Biochemist: The target is a bacterial oxidative damage protection protein: MATLKCSRCGQEREAVTNVAFYTGDVKDKLMANACQVCWDEWIKMQIMIINEYRLNLMDPKTDEFLNKQVLAFFNLDGGAKQASVDYVPPEGAE

The starting nanobody, numbered sequentially along its chain, is: QVQLQESGGGLVQAGGSLRLSCAASGSIFIIMAMGWYRQAPGKQRELVAAITSFGRTDYANSVKGRFTISRDNAANTVYLQMNSLKPEDTAVYYCNVDILDDRYGQLSYWGQGTQVTVSS

Computed backbone of the complex, before any changes:
């Protein structure tokens, strides 16, 4: 199995193999930088976020929001600046 | 549990077209993504195309411009339109459905596989 140095935990662990929901540049970054252990933790957090914010999974704003959150979770959102200051929950969540 | 029903494979001449379909049923909380992987003899299984619940698509480079993935959300069904088929596309095609389960996390389901054979 392929391993990598995980961008979140810093440990050399097995790389994630399936990052469902995420495509394109986000998928490429996750596949190159996320270990399976931290991916499983992200999945638990994603469930919590979806339920807590009552996100509408048919809303494109939910898609944009989750892309930002997963990149932040794995320290892949461009550095140490206040990358999260522009967070706005998707509207229309029910 | 989740059941997958696949259809649409077969034998076709090079340059031809096939349309695969895969319907997911059962106890489903959230579908994260649906798609198709393929495996030719002696090779590893590879992604062909996937579509997320948000409609974002992902294609292998070898099929871009020739294959189109689409989804019927009401029927939890994914389709793969395969045009301009080449002998190199010969493989067993597996439907894949990833769900998000609020107790067990990400769960992946795989179809039994459908043979696609492209003759020259």
């Amino acid at each position: 199995m392929a391993t990598l140095k995980c961008s979140r935990c810093g440990q050399e662990r097995e790389a994630v193999t399936n990052v469902a929901f995420y495509t394109g540049d986000v998928k490429d970054k996750l596949m190159a930088n996320a270990c399976q252990v931290c991916w499983d933790e992200w999945i638990k957090m994603q469930i919590m976020i979806i339920n807590e914010y009552r996100l509408n999974l048919m809303d494109p704003k939910t898609d944009e929001f989750l892309n930002k959150q997963v990149l932040a979770f794995f320290n892949l959102d461009g550095g140490a600046k206040q990358a999260s200051v522009d967070y706005v929950p998707p509207e229309g969540a029910e | 549990q989740v059941q997958l029903q696949e259809s649409g494979g077969g034998l076709v001449q090079a340059g031809g077209s096939l349309r695969l379909s895969c319907a997911a049923s059962g106890s489903i909380f959230i579908i994260m993504a649906m798609g198709w992987y393929r495996q030719a003899p002696g090779k590893q299984r590879e992604l062909v195309a996937a579509i997320t619940s948000f409609g974002r698509t992902d294609y292998a480079n070898s099929v871009k411009g020739r294959f189109t993935i689409s989804r019927d959300n009401a029927a939890n069904t994914v389709y793969l339109q395969m045009n301009s088929l080449k002998p190199e596309d010969t493989a067993v095609y597996y439907c894949n459905v990833d769900i998000l389960d609020d107790r067990y996390g990400q769960l992946s389901y795989w179809g039994q596989g459908t043979q696609v054979t492209v003759s020259s």

Structural biologist: All structures and binding outcomes here are computed predictions, not measurements.

Biochemist: The first trial is Met32→Leu in the nanobody's CDR1, where methionine packs against the target's Ala20 and Phe21. How does affinity respond?

Structural biologist: Predicted affinity decreases, and no reliable pose emerges. Branched leucine may fit that loop less well than flexible methionine. Like any variant that ranks lower, it is discarded whole.

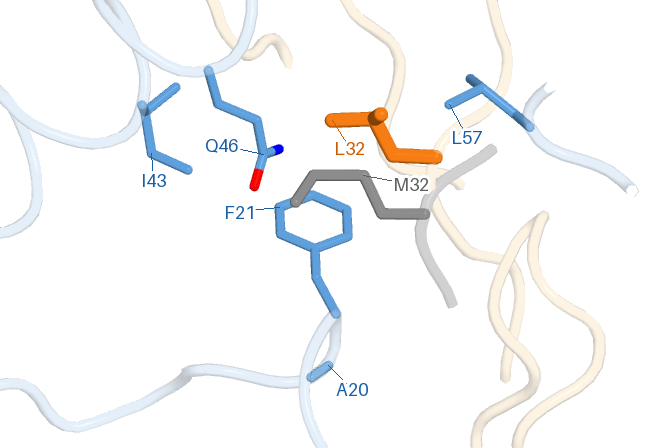
Met32→Leu near the target's Ala20 and Phe21, with the old side chain gray, the new one orange and target residues blue. Dashes in these pictures mark polar contacts in a single prediction; the text counts only contacts that most of the models share.

Biochemist: Next come Ser53→Met, Phe54→Ile, Asp102→Leu and Gln106→Ile. In CDR2, Phe54 rests on the target's Phe21, Leu57, Thr62, Asp63 and Leu66; in CDR3, Gln106 hydrogen-bonds to its Trp39 and Asn18 backbone. The others make only glancing contact. Does this variant hold on as well?

Structural biologist: No, it is predicted to hold less well, with no settled placement. Isoleucine cannot make glutamine's hydrogen bonds, which may contribute.

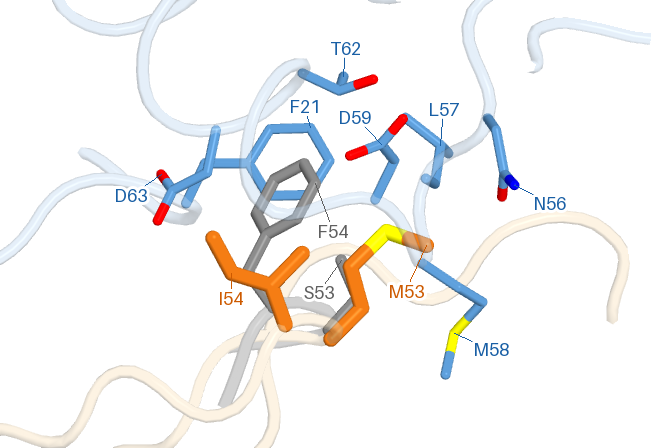
Phe54→Ile and Ser53→Met, overlaid on the earlier pose, near the target's Phe21, Leu57 and Asp63.

Biochemist: Take Ala33→Tyr, Arg56→Lys, Thr57→Arg and Asp102→Tyr. Arg56 forms a salt bridge with the target's Asp63; the rest brush its Ala20, Thr23 and Ile47, respectively. Worse or better?

Structural biologist: Worse, most likely, and the pose is uncertain. Lysine keeps the charge, so crowding by the other, bulkier replacements seems more plausible.

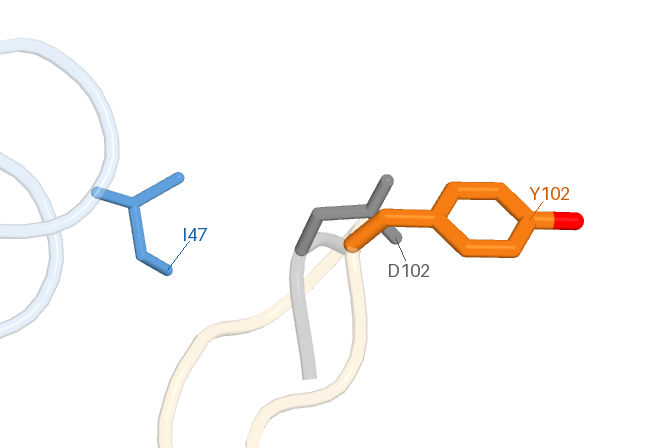
Asp102→Tyr, overlaid on the earlier pose, beside the target's Ile47.

Biochemist: Which way does binding move with Phe54→His and Gln106→Met, changing the ring on the target's Phe21 and the hydrogen bond to its Trp39?

Structural biologist: Downward in the prediction, without a dependable pose. Histidine may be too polar for that patch, and methionine lacks glutamine's amide.

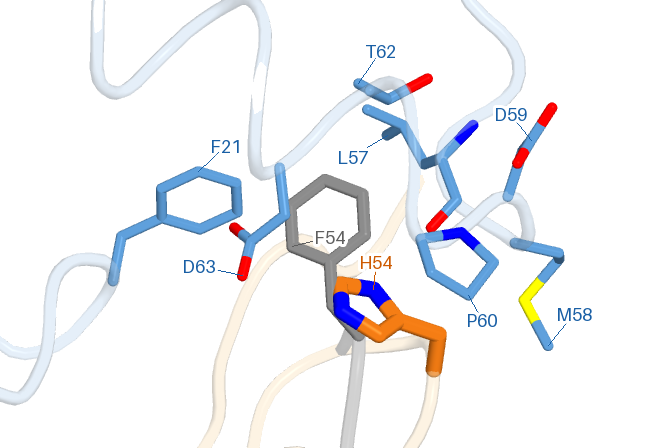
Phe54→His near the target's Phe21, Leu57 and Asp63.

Biochemist: Give me the direction for Arg56→Ser with Asp58→Glu. The originals form salt bridges with the target's Asp63 and Lys27, respectively.

Structural biologist: Downward: modelled binding deteriorates and the placement is unclear. Serine forfeits its bridge, and the longer glutamate may misplace the other.

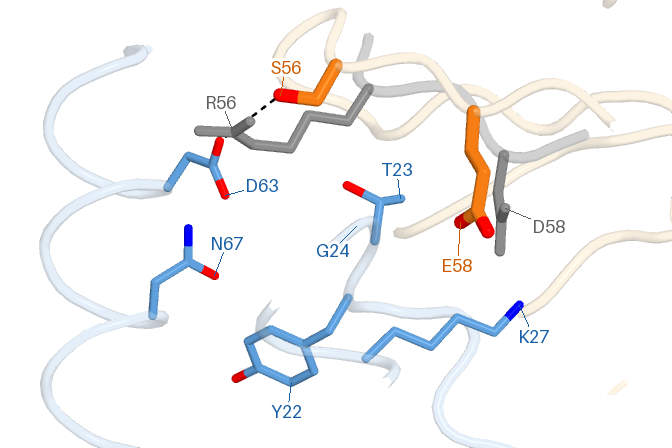
Asp58→Glu and Arg56→Ser near the target's Thr23, Lys27 and Asp63.

Biochemist: Evaluate Phe29→Asp, Arg56→Lys, Asp98→Glu and Asp102→Asn. Arg56 pairs with the target's Asp63, Asp98 hydrogen-bonds to its Asn18, and Phe29 and Asp102 graze its Asn51 and Ile47.

Structural biologist: Predicted affinity increases greatly, making this the best design so far, with all four mutations kept. Lys56 retains the salt bridge, Asp29 has no consistent contact, and Asn102 stays peripheral. Glu98 both hydrogen-bonds to and packs against Asn18, which gains a hydrogen bond from the nanobody's framework Tyr37. Glutamate's reach may help anchor that loop, but no mutation is isolated.

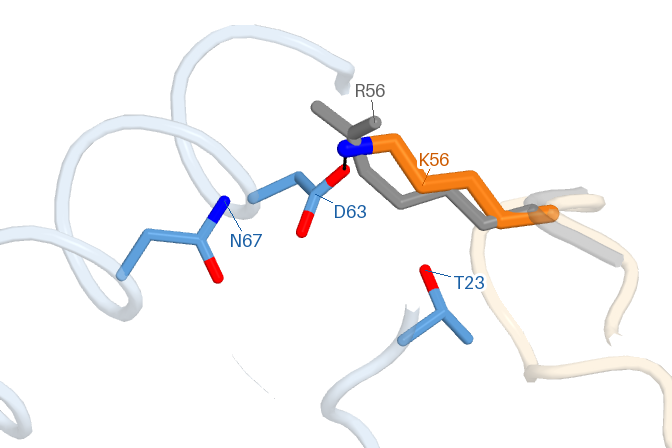
Arg56→Lys near the target's Thr23, Asp63 and Asn67.

Biochemist: Now Phe54→Trp, Lys56→Thr, Asp58→Thr and Glu98→Asn, whose originals engage the target's Phe21, Asp63, Lys27 and Asn18, in that order. Does the grip last?

Structural biologist: No, the predicted hold is far weaker, with no credible pose. Removing the charges behind both salt bridges is a likely cause.

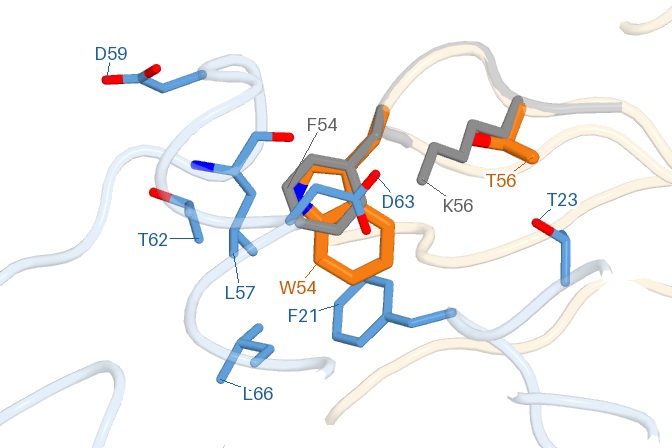
Phe54→Trp and Lys56→Thr, overlaid on the earlier pose, near the target's Phe21 and Asp63.

Biochemist: What about Ile30→Glu, Lys56→Leu, Asp101→Ser and Asn102→Ala? Ile30 lies against the target's Leu57, Lys56 pairs with its Asp63, and the others skim its Ile47. Better or worse?

Structural biologist: Much worse, most likely; the nanobody finds no clear position. Leucine cannot pair with Asp63, and glutamate may suit Leu57 poorly.

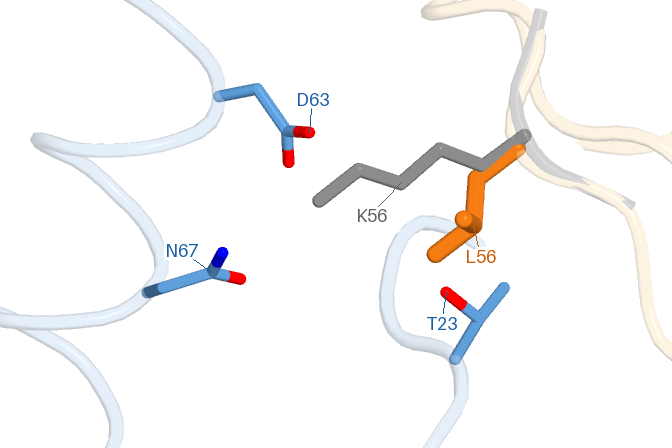
Lys56→Leu, overlaid on the earlier pose, near the target's Asp63.

Biochemist: Where does binding go with Ile30→Ser and Phe54→Leu? Both originals pack on the target's Leu57, and Phe54 also on its Phe21, Thr62 and Asp63.

Structural biologist: Upward in the prediction, so both join the best design so far. Ser30 only grazes Leu57, while the nanobody's Ser53 now packs there. Leu54 meets the target's Phe21, Met58, Asp59, Pro60 and Asp63. Smaller side chains may let CDR2 settle closer, though either mutation could be responsible.

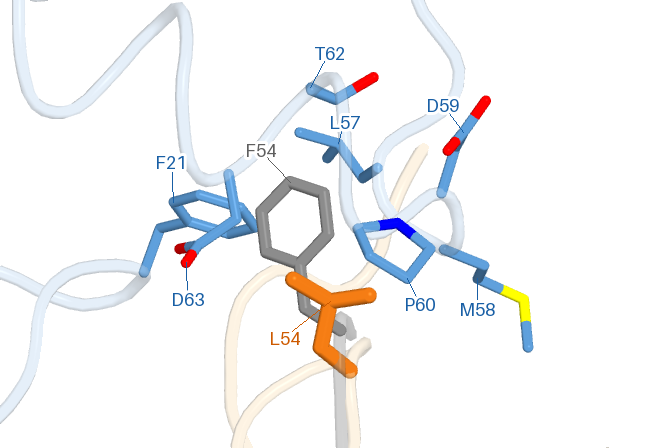
Phe54→Leu near the target's Phe21, Met58, Pro60 and Asp63.

Biochemist: Give the direction for Met32→Tyr with Gly105→Met. Met32 sits on the target's Ala20 and Phe21; Gly105 lightly touches its Ile43 and Ile47.

Structural biologist: Sharply downward: computed binding deteriorates, leaving no trustworthy pose. Both additions of bulk could crowd the interface.

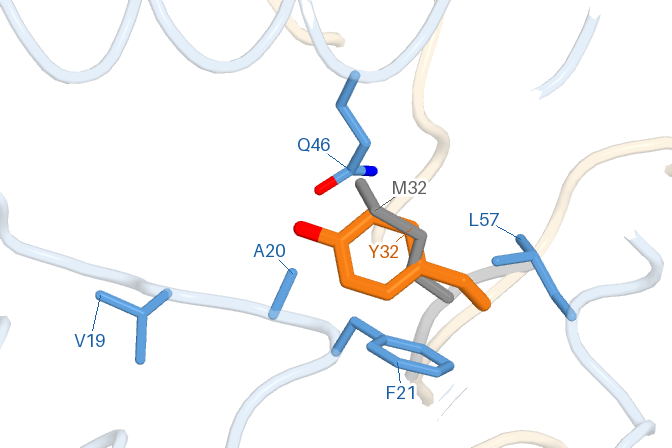
Met32→Tyr, overlaid on the earlier pose, near the target's Ala20 and Phe21.

Biochemist: Assess Glu98→His alone. The glutamate hydrogen-bonds to the target's Asn18 and packs against it and Ala20.

Structural biologist: Predicted affinity decreases greatly, and the nanobody docks differently. His98 instead contacts the target's Phe21, Leu57 and Met58, hydrogen-bonding to the Leu57 backbone. This suggests the glutamate's link to Asn18 helps set the orientation.

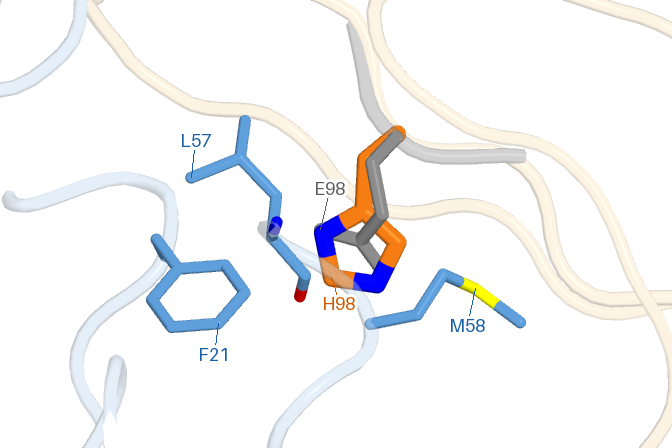
Glu98→His, with the old binder overlaid on the new pose, near the target's Phe21, Leu57 and Met58.

Biochemist: With Ser30→Tyr and Asp58→Tyr, does it hold as before? Ser30 grazes the target's Leu57, and Asp58 pairs with its Lys27.

Structural biologist: No, the expected hold is much poorer, and the pose is unresolved. Tyrosine lacks the charge for Lys27, and either ring might be too large.

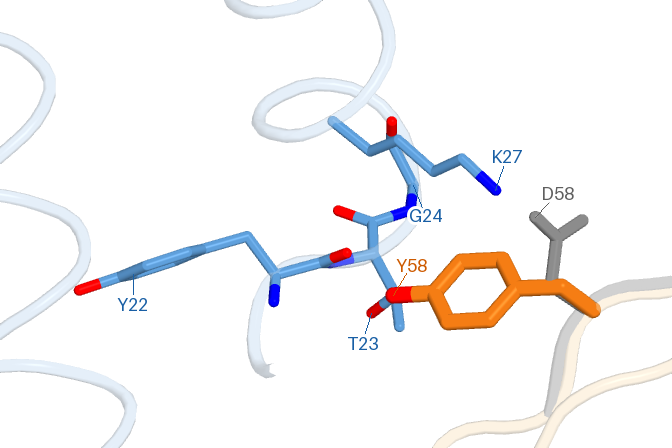
Asp58→Tyr, overlaid on the earlier pose, near the target's Thr23 and Lys27.

Biochemist: Is binding worse or better with Ala33→Ser and Glu98→Leu? Both originals touch the target's Ala20, and Glu98 bonds to its Asn18.

Structural biologist: Far worse, most likely, with no convincing placement. Leucine's side chain cannot hydrogen-bond to Asn18, though the serine may also contribute.

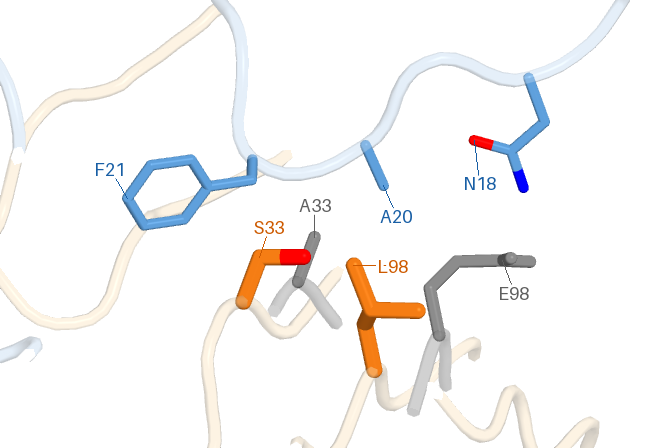
Glu98→Leu and Ala33→Ser near the target's Asn18, Ala20 and Phe21.

Biochemist: Met32→Leu returns, alongside Thr57→Ile. Met32 still rests on the target's Ala20 and Phe21; Thr57 has no lasting contact. Which way does binding move?

Structural biologist: Downward, as modelled. Leu32 keeps those partners, Ile57 stays clear, and the nanobody's Lys56 gains packing on the target's Thr23. The contacts don't explain the decline, though it echoes the earlier leucine result.

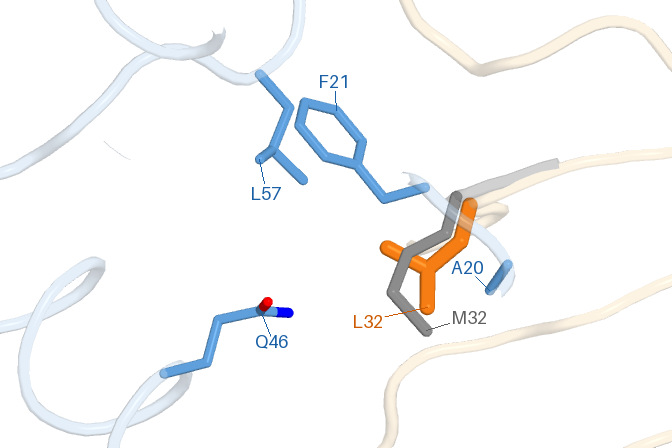
Met32→Leu near the target's Ala20, Phe21 and Gln46.

Biochemist: Indicate the direction for Asp58→Tyr with Leu100→Gln. Asp58 pairs with the target's Lys27, and Leu100 packs on its helical Ile47.

Structural biologist: Steeply downward: predicted binding deteriorates and no pose is secure. Losing the salt bridge and putting an amide against a hydrophobic surface could both hurt.

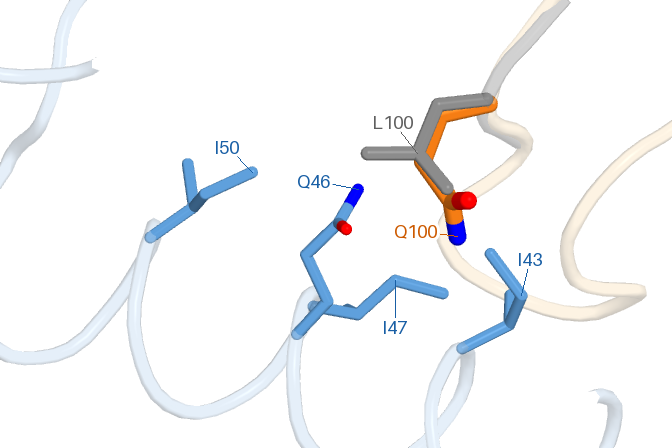
Leu100→Gln, overlaid on the earlier pose, near the target's Ile43 and Ile47.

Biochemist: Evaluate Ser53→Arg, Leu54→Trp, Lys56→Pro and Asp101→Glu. Ser53 hydrogen-bonds to the target's Leu57 backbone, Leu54 lies on its Phe21 and Met58, Lys56 pairs with its Asp63, and Asp101 brushes its Ile47.

Structural biologist: Computed affinity falls greatly, with no reliable arrangement. Arginine and tryptophan may overfill the space, while proline removes the salt bridge and could distort CDR2.

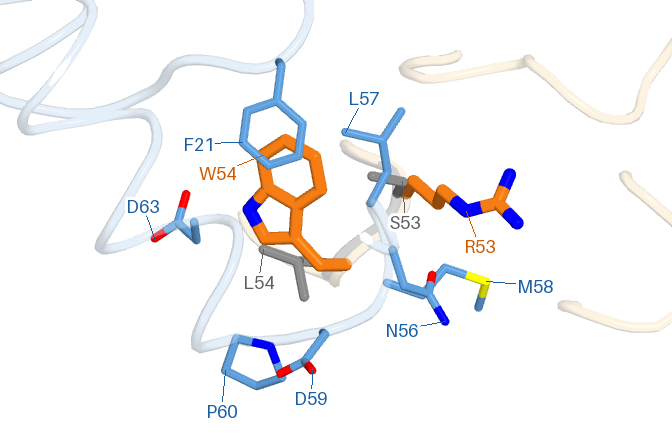
Leu54→Trp and Ser53→Arg, overlaid on the earlier pose, near the target's Phe21, Leu57 and Met58.

Biochemist: Consider Thr52→Ser, Leu54→Ile, Leu100→Trp and Gly105→Asp. The first two originals pack on the target's Phe21; Leu100 packs on its Ile47, which Gly105 grazes. Does it hold on as well?

Structural biologist: No, far less well in the prediction, and the pose is doubtful. Bulk and charge beside Ile47 may matter more than the conservative CDR2 mutations.

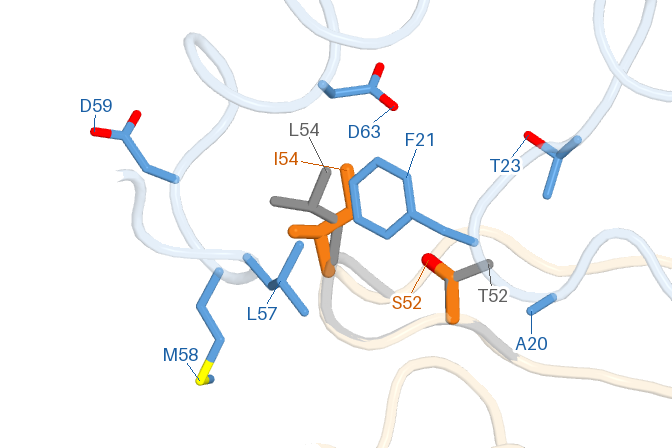
Leu54→Ile and Thr52→Ser, overlaid on the earlier pose, near the target's Phe21 and Met58.

Biochemist: And Leu54→Val alone, where leucine contacts the target's Phe21, Met58, Asp59, Pro60 and Asp63: worse or better?

Structural biologist: Better, most likely, and it is kept. Val54 retains Phe21, Met58 and Asp63 while releasing Asp59 and Pro60, so a compact hydrophobic group may simply fit more comfortably. Isoleucine appeared here only alongside other mutations, so its own effect is unknown.

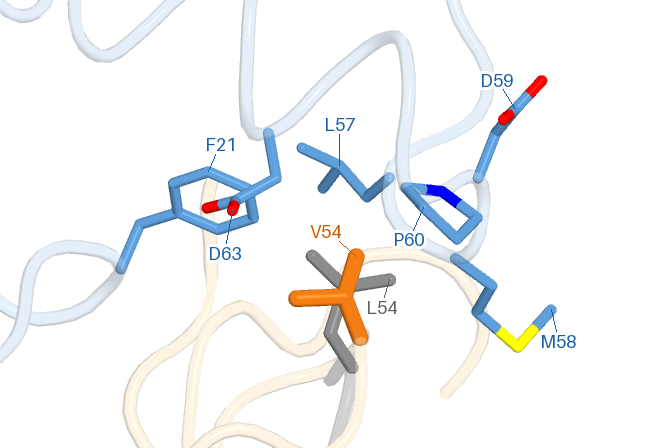
Leu54→Val near the target's Phe21, Met58 and Asp63.

Biochemist: Which design is best overall?

Structural biologist: That one, carrying Phe29→Asp, Ile30→Ser, Phe54→Val, Arg56→Lys, Asp98→Glu and Asp102→Asn. It has a confidently modelled interface and is predicted to bind far better than the start: QVQLQESGGGLVQAGGSLRLSCAASGSIDSIMAMGWYRQAPGKQRELVAAITSVGKTDYANSVKGRFTISRDNAANTVYLQMNSLKPEDTAVYYCNVEILDNRYGQLSYWGQGTQVTVSS

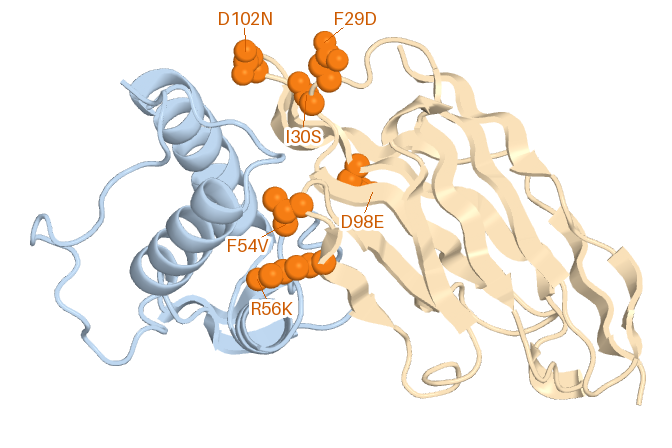
The final complex, with the target pale blue, the nanobody pale orange and side chains differing from the start as orange spheres.

Biochemist: What does this target want from a binder?

Structural biologist: The predictions favor close packing around the target's Ala20 and Phe21, supplied by the nanobody's flexible Met32, small Ala33, Thr52 and compact Val54, with Ser53 bonding to the target's Leu57 backbone. They favor a positive residue at 56 for the target's Asp63 and a negative one at 58 for its Lys27. The target's Asn18 takes hydrogen bonds from Glu98, Tyr37 and Gln106, the last also reaching its Trp39, while aliphatic Leu100 covers its Ile43 and Ile47.

They disfavor removing those charges or hydrogen bonds, replacing Met32, and adding bulk at nanobody positions 33, 53, 54 or 105. Most of that evidence comes from combined mutations; the clearest single preferences are glutamate over histidine at 98 and valine over leucine at 54.